The starting design was a 63-residue minibinder that laid two helices against an mRNA interferase from Deinococcus wulumuqiensis.

Target sequence: MERGQIWWADLGEPRGSRPAFARPVIILQIDSINVSQINTVIVVALTSNLNGSDLPGNTVLEPEQSGLQKTSLVNATQIQTINKTELLEYVGTLSLLDMRAVDAGLRLVLGL

Starting binder sequence: SRAARIAAWIKVAQRLKKEIAEVKKRMAENPGGEGEEEDEFDLASLQSRLRIDLFFLNQAMNQ

All structures and outcomes described here came from computed predictions, not from measurements of binding.

On binder helix 1, Arg5, Ala8 and Trp9 gathered around target Val35, and Trp9 donated a hydrogen bond to the backbone of target Ser32. Val12 rested on target Asp31, while Arg15 formed salt bridges with target Glu2 and Asp31.

On binder helix 2, Arg49 and Ile52 covered target Ile30, Asp53 hydrogen-bonded to target Ser32, and Phe56 lay across target Ser32 and Ile33. Earlier in that helix, Phe41 leaned on target Arg107 and Asp42 paired with target Arg100. Binder Arg26 and Arg49 sat near like charges, target Arg100 and Arg3 respectively.

## Mutant 1: position 53

Changing binder Asp53 to Ser greatly reduced predicted binding, and the starting design remained the parent. The aspartate had nestled against target Ser32 and hydrogen-bonded to it. The mutant could not be placed reliably, but a shorter, uncharged serine was probably a poor substitute for that carboxylate.

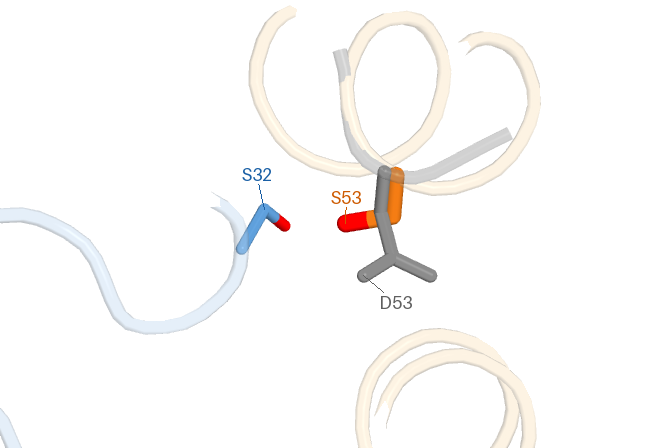
Binder Asp53 to Ser is overlaid on the parent's pose near target Ser32, with the old side chain gray, the new one orange and the target blue. Each close-up shows one of several predicted models, with close polar atoms joined by dashes; the discussion ignores those that don't recur across predictions.

## Mutant 2: position 52

Binder Ile52 to Met was predicted to be neutral and was not kept. Methionine preserved the contact with target Ile30 and also reached target Ile33. Either hydrophobic side chain seemed to suit this patch, and the extra reach brought no evident gain.

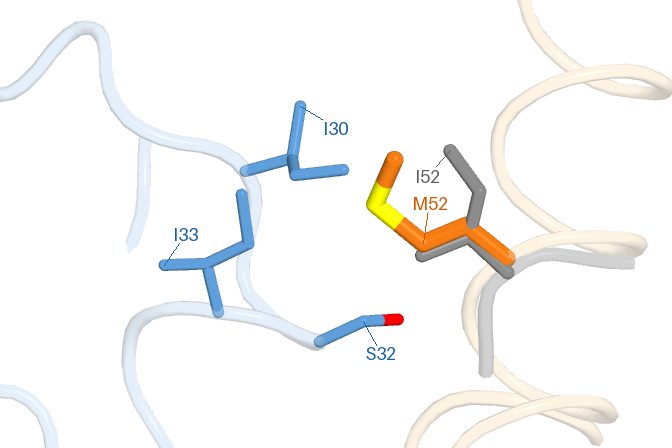
Binder Ile52 to Met is shown with target Ile30, Ser32 and Ile33.

## Mutant 3: positions 38 and 49

Predicted affinity fell sharply when binder Glu38 to Asp was combined with Arg49 to Thr, so both were dropped. In the parent, Glu38 only grazed target Arg100, while Arg49 lay against target Ile30. Threonine would have removed the like charge near target Arg3, but perhaps also the long chain covering target Ile30. The mutant had no dependable pose, and neither edit could be blamed alone.

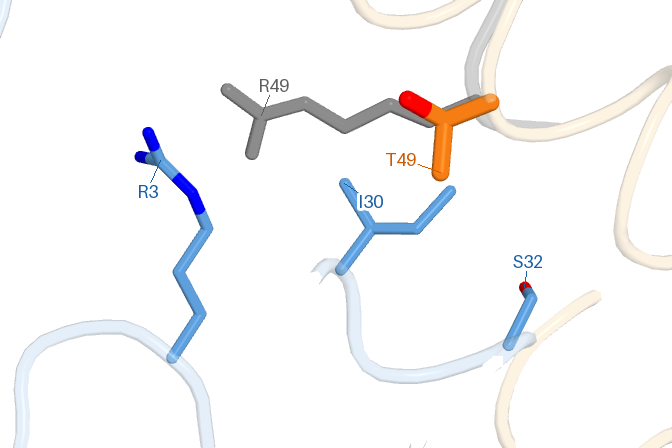
Binder Arg49 to Thr is shown with target Arg3, Ile30 and Ser32.

## Mutant 4: positions 39 and 42

With binder Asp39 to Asn and Asp42 to Val, predicted affinity rose, and this mutant became the parent. Val42 packed against target Arg100 where the aspartate had formed a salt bridge. Asp39 had scarcely reached that arginine, and Asn39 made no lasting contact. Binder Arg15 also lost its salt bridge to target Asp31.

Exposed salt bridges often contribute little because water competes for both partners, so nonpolar contact with the arginine may have been the better trade. The two edits were not separated, however.

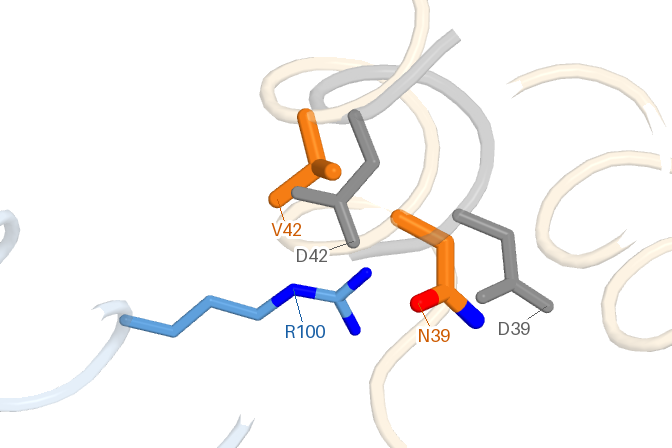
Binder Asp42 to Val and Asp39 to Asn are shown with target Arg100.

## Mutant 5: position 41

Binder Phe41 to Ile improved predicted binding and was carried forward. Both side chains rested on target Arg107, so a change of partner did not explain the gain. The compact, branched isoleucine may simply have fitted along the arginine better than the ring.

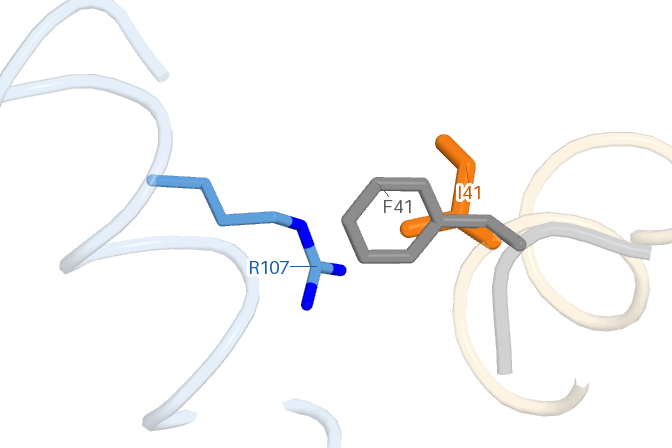
Binder Phe41 to Ile is shown beside target Arg107.

## Mutant 6: position 9

Binder Trp9 to Tyr was predicted to be strongly deleterious, and the parent stood. Tyrosine still touched target Ser32 and Val35, but lost the hydrogen bond to the Ser32 backbone and the contact with target Ser36. Its hydroxyl can donate a hydrogen bond, yet apparently could not reproduce the geometry of the indole NH on the broader tryptophan ring.

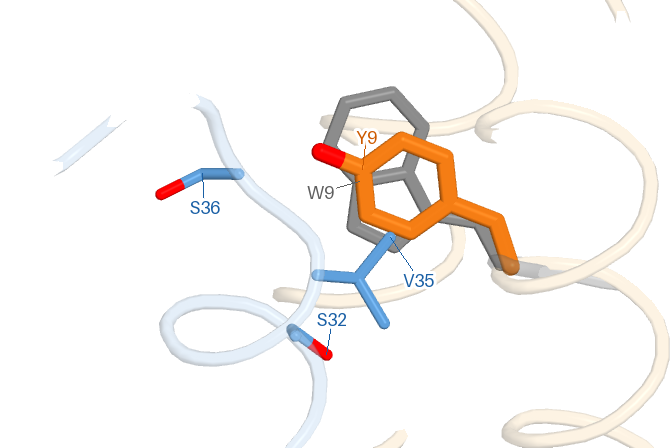
Binder Trp9 to Tyr is shown with target Ser32, Val35 and Ser36.

## Mutant 7: positions 12 and 41

Binder Val12 to Ile together with Ile41 to Arg left predicted binding essentially unchanged, and the pair was not adopted. Ile12 stayed on target Asp31, and binder Phe56 gained contact with target Ser36. Arg41 packed against target Arg107 despite their shared charge. Its long aliphatic stem may have stood in for isoleucine, or the two edits may have offset each other.

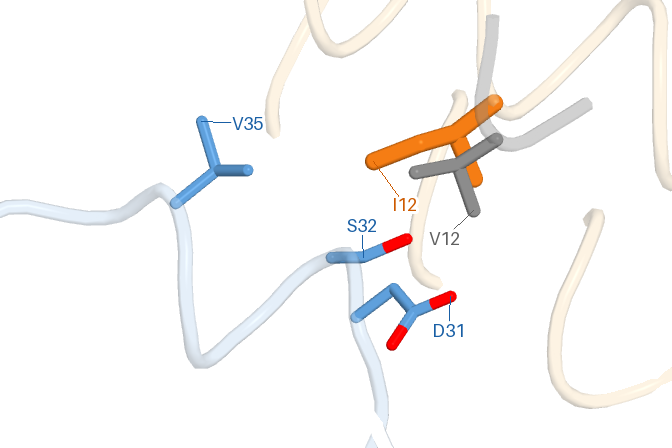
Binder Val12 to Ile is shown with target Asp31, Ser32 and Val35.

## Mutant 8: positions 12, 23 and 55

The binder edits Val12 to Ile, Val23 to Ser and Phe55 to Gln gave higher predicted affinity, and all three entered the parent. Ile12 now spanned target Asp31 and Val35, and binder Phe56 again reached target Ser36. Ser23 gave up a marginal contact with target Arg100, while neither residue at position 55 engaged the target steadily. Fuller packing around target Val35 was a plausible cause, although the two polar edits could have helped indirectly.

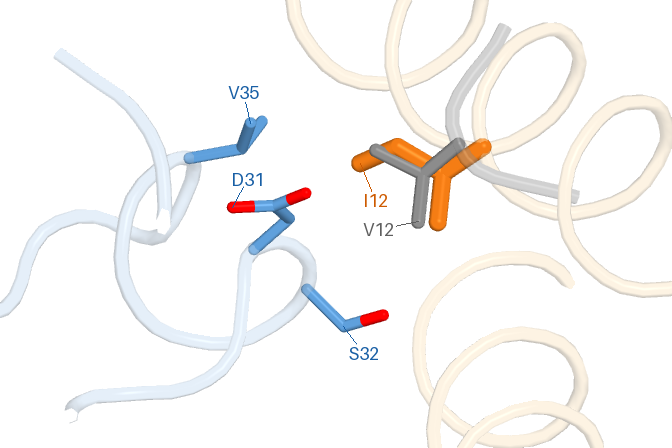
Binder Val12 to Ile is drawn beside target Asp31, Ser32 and Val35.

## Mutant 9: positions 39 and 49

Binder Asn39 to Asp with Arg49 to Leu gave much lower predicted affinity and was discarded. In the current parent, Asn39 hydrogen-bonded to target Arg100, and Arg49 lay along target Arg3 and Ile30. No trustworthy pose emerged for the mutant. Together with mutant 3, this suggested that Arg49 was useful despite the nearby positive charge, though it was never edited alone.

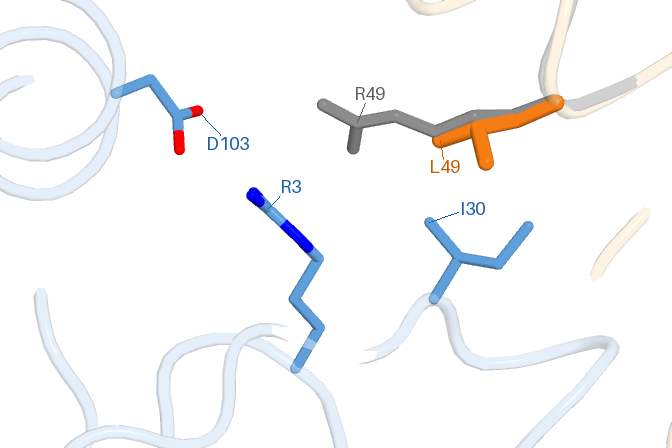
Binder Arg49 to Leu is overlaid on the parent's pose with target Arg3, Ile30 and Asp103.

## Mutant 10: positions 5, 19 and 56

Combining binder Arg5 to Gln, Glu19 to Phe and Phe56 to Lys severely reduced predicted binding, and none was retained. Arg5 had run along target Val35, Ser36 and Gln37, Phe56 had covered target Ser32, Ile33 and Ser36, and Glu19 had only brushed target Leu96. A charged lysine would probably suit target Ile33 poorly, but the mutant's placement was too uncertain to assign a cause.

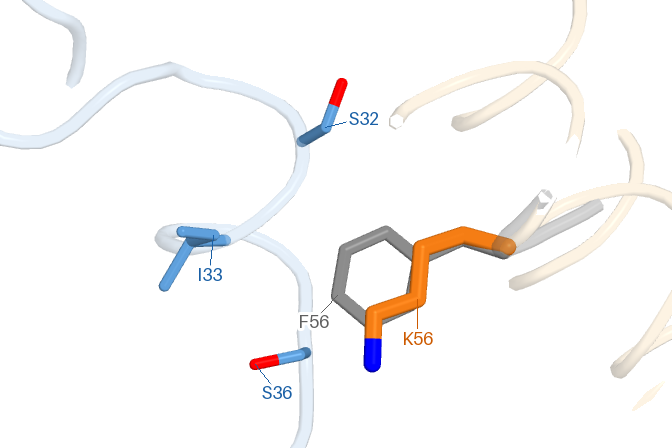
Binder Phe56 to Lys is overlaid on the parent's pose with target Ser32, Ile33 and Ser36.

## Mutant 11: position 38

After binder Glu38 to Arg, predicted affinity fell steeply, so the glutamate stayed. In the parent it formed a salt bridge with target Arg107. The new arginine found no stable partner, and neighbouring binder Asn39 lost its hydrogen bond to target Arg100. Reversing the charge beside these target arginines likely turned attraction into repulsion.

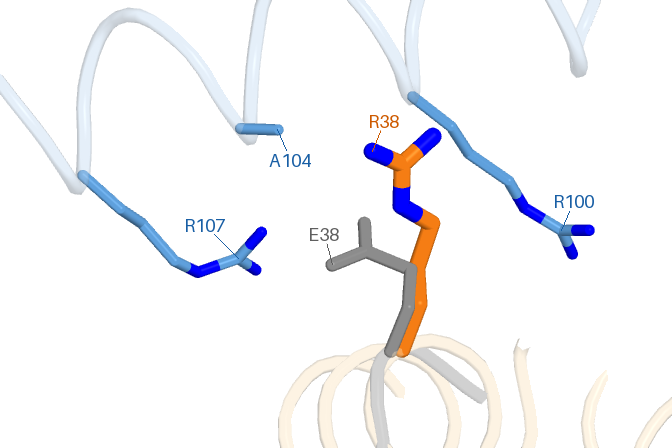
Binder Glu38 to Arg is shown with target Arg100, Ala104 and Arg107.

## Mutant 12: positions 5 and 15

Binder Arg5 to His plus Arg15 to Tyr was predicted to be highly deleterious and was set aside. The mutant had no well-defined position on the target. Tyrosine could not replace the salt bridge to target Asp31, which Arg15 had regained in this parent, and histidine may have been too short to follow target Val35 through Gln37. Either loss could have dominated.

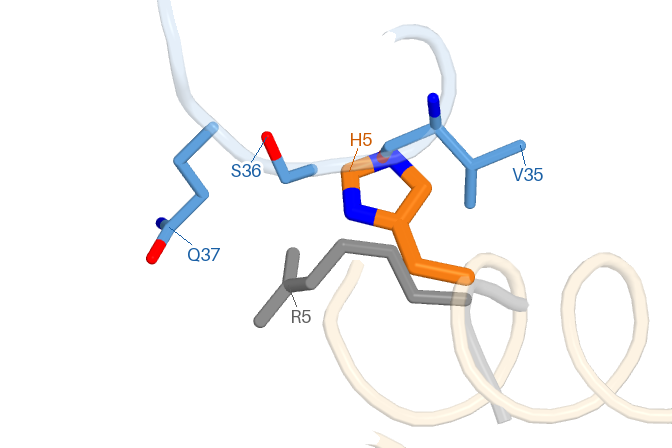
Binder Arg5 to His is overlaid on the parent's pose with target Val35, Ser36 and Gln37.

## Mutant 13: position 41

Reverting binder Ile41 to Phe lowered predicted affinity, and isoleucine was kept. Once more, both residues contacted target Arg107. The result agreed with mutant 5 in a later background, supporting the inference that side-chain shape mattered here.

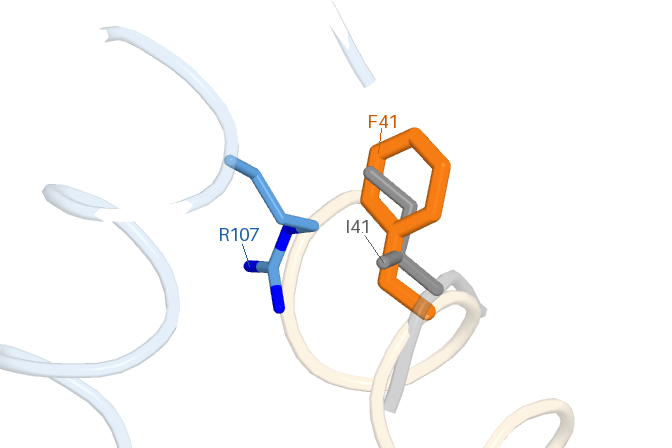
Binder Ile41 to Phe is shown beside target Arg107.

## Mutant 14: positions 9 and 56

With binder Trp9 to Phe and Phe56 to Leu, predicted binding was reduced, leaving the parent in place. Phe9 retained target Ser32 and Val35 but had no side-chain donor for the backbone hydrogen bond. Leu56 touched only target Ser32, giving up target Ile33, and both positions lost target Ser36. Binder Arg5 also slipped off target Val35. The smaller side chains appeared to cover this patch less completely.

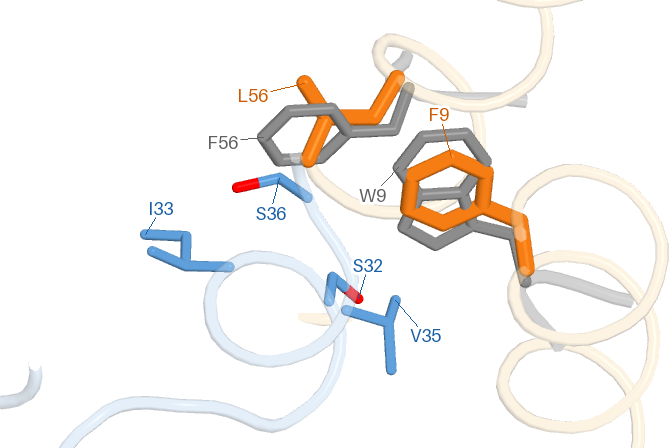
Binder Trp9 to Phe and Phe56 to Leu are shown with target Ser32, Ile33, Val35 and Ser36.

## Mutant 15: positions 38 and 56

Binder Glu38 to Asp and Phe56 to Val together gave far lower predicted affinity and were not carried forward. Aspartate kept the charge but may have fallen short of target Arg107, while valine offered much less surface to target Ser32, Ile33 and Ser36. Both explanations remained tentative, since the complex could not be modelled with confidence.

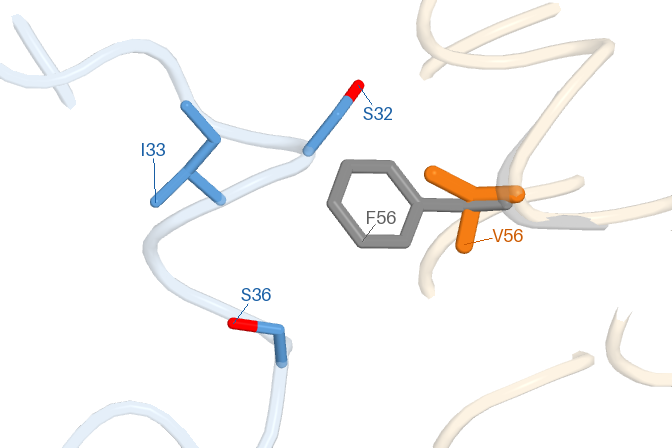
Binder Phe56 to Val is overlaid on the parent's pose with target Ser32, Ile33 and Ser36.

## Mutant 16: position 41

Binder Ile41 to Asp was predicted to be deleterious, and the parent was retained. An acid might have been expected to pair with target Arg107, but Asp41 lost the packing there and made no persistent contact. The salt bridge from binder Glu38 to that arginine disappeared too. Since even arginine had been tolerated here in mutant 7, packing seemed more important at this position than opposite charge.

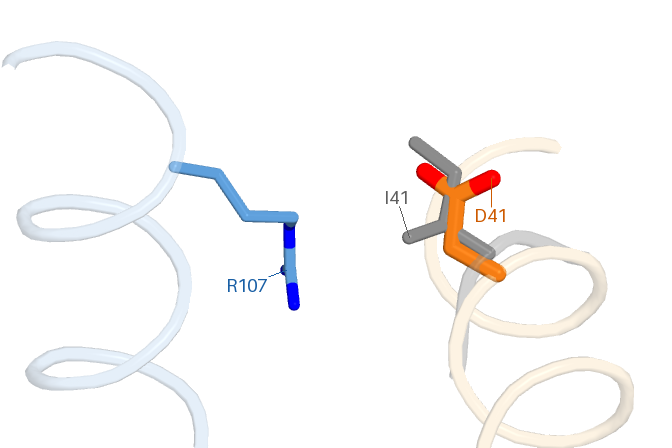
Binder Ile41 to Asp is shown beside target Arg107.

## Mutant 17: positions 15 and 38

Binder Arg15 to Tyr paired with Glu38 to Phe greatly reduced predicted binding, and neither was kept. The salt bridges to target Asp31 and Arg107 vanished, and neither ring settled on the target. The binder also shifted, and its Asn39 lost the hydrogen bond to target Arg100. Removing a charge pair from each helix probably loosened the whole arrangement.

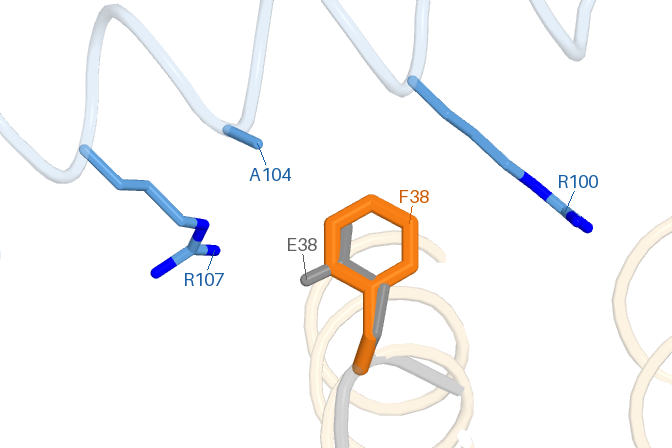
Binder Glu38 to Phe is shown with target Arg100, Ala104 and Arg107.

## The final design and the target's preferences

The best design overall was mutant 8, with a confidently modelled interface and much higher predicted affinity than the start. It carried Val12 to Ile, Val23 to Ser, Asp39 to Asn, Phe41 to Ile, Asp42 to Val and Phe55 to Gln.

Final binder sequence: SRAARIAAWIKIAQRLKKEIAESKKRMAENPGGEGEEENEIVLASLQSRLRIDLQFLNQAMNQ

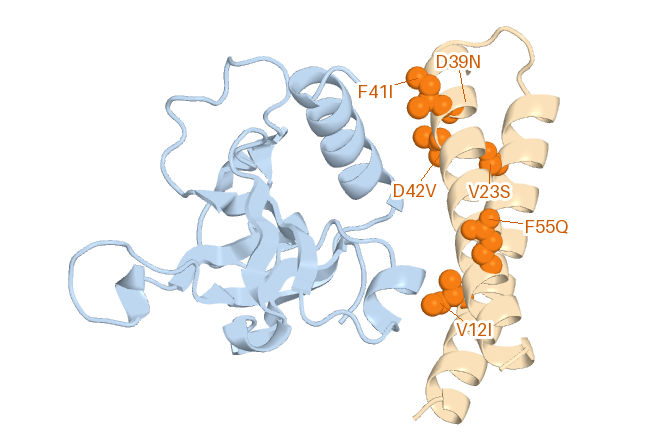
The final complex is shown with the target pale blue, the binder pale orange and the side chains that differ from the start as orange spheres.

Around target Ile30 to Gln37, the predictions favored broad packing with well-placed hydrogen bonds. Single edits supported binder Trp9 and Asp53, both bonded to target Ser32, while position 52 accepted isoleucine or methionine. Combined edits gave less direct support for isoleucine at binder position 12, phenylalanine at 56, and arginines at 5, 15 and 49.

At target Arg100 and Arg107, the predictions favored glutamate at binder position 38 for a salt bridge and isoleucine at 41 for packing, with Asn39 and Val42 supported as a pair. They disfavored shrinking binder Trp9 or Asp53, reversing the charge at 38, and placing phenylalanine or aspartate at 41. Every mutant that replaced binder Phe56 or Arg49 also had lower predicted affinity. In these models, the target's arginines were best met by a well-positioned acid among uncharged side chains that packed or hydrogen-bonded against them.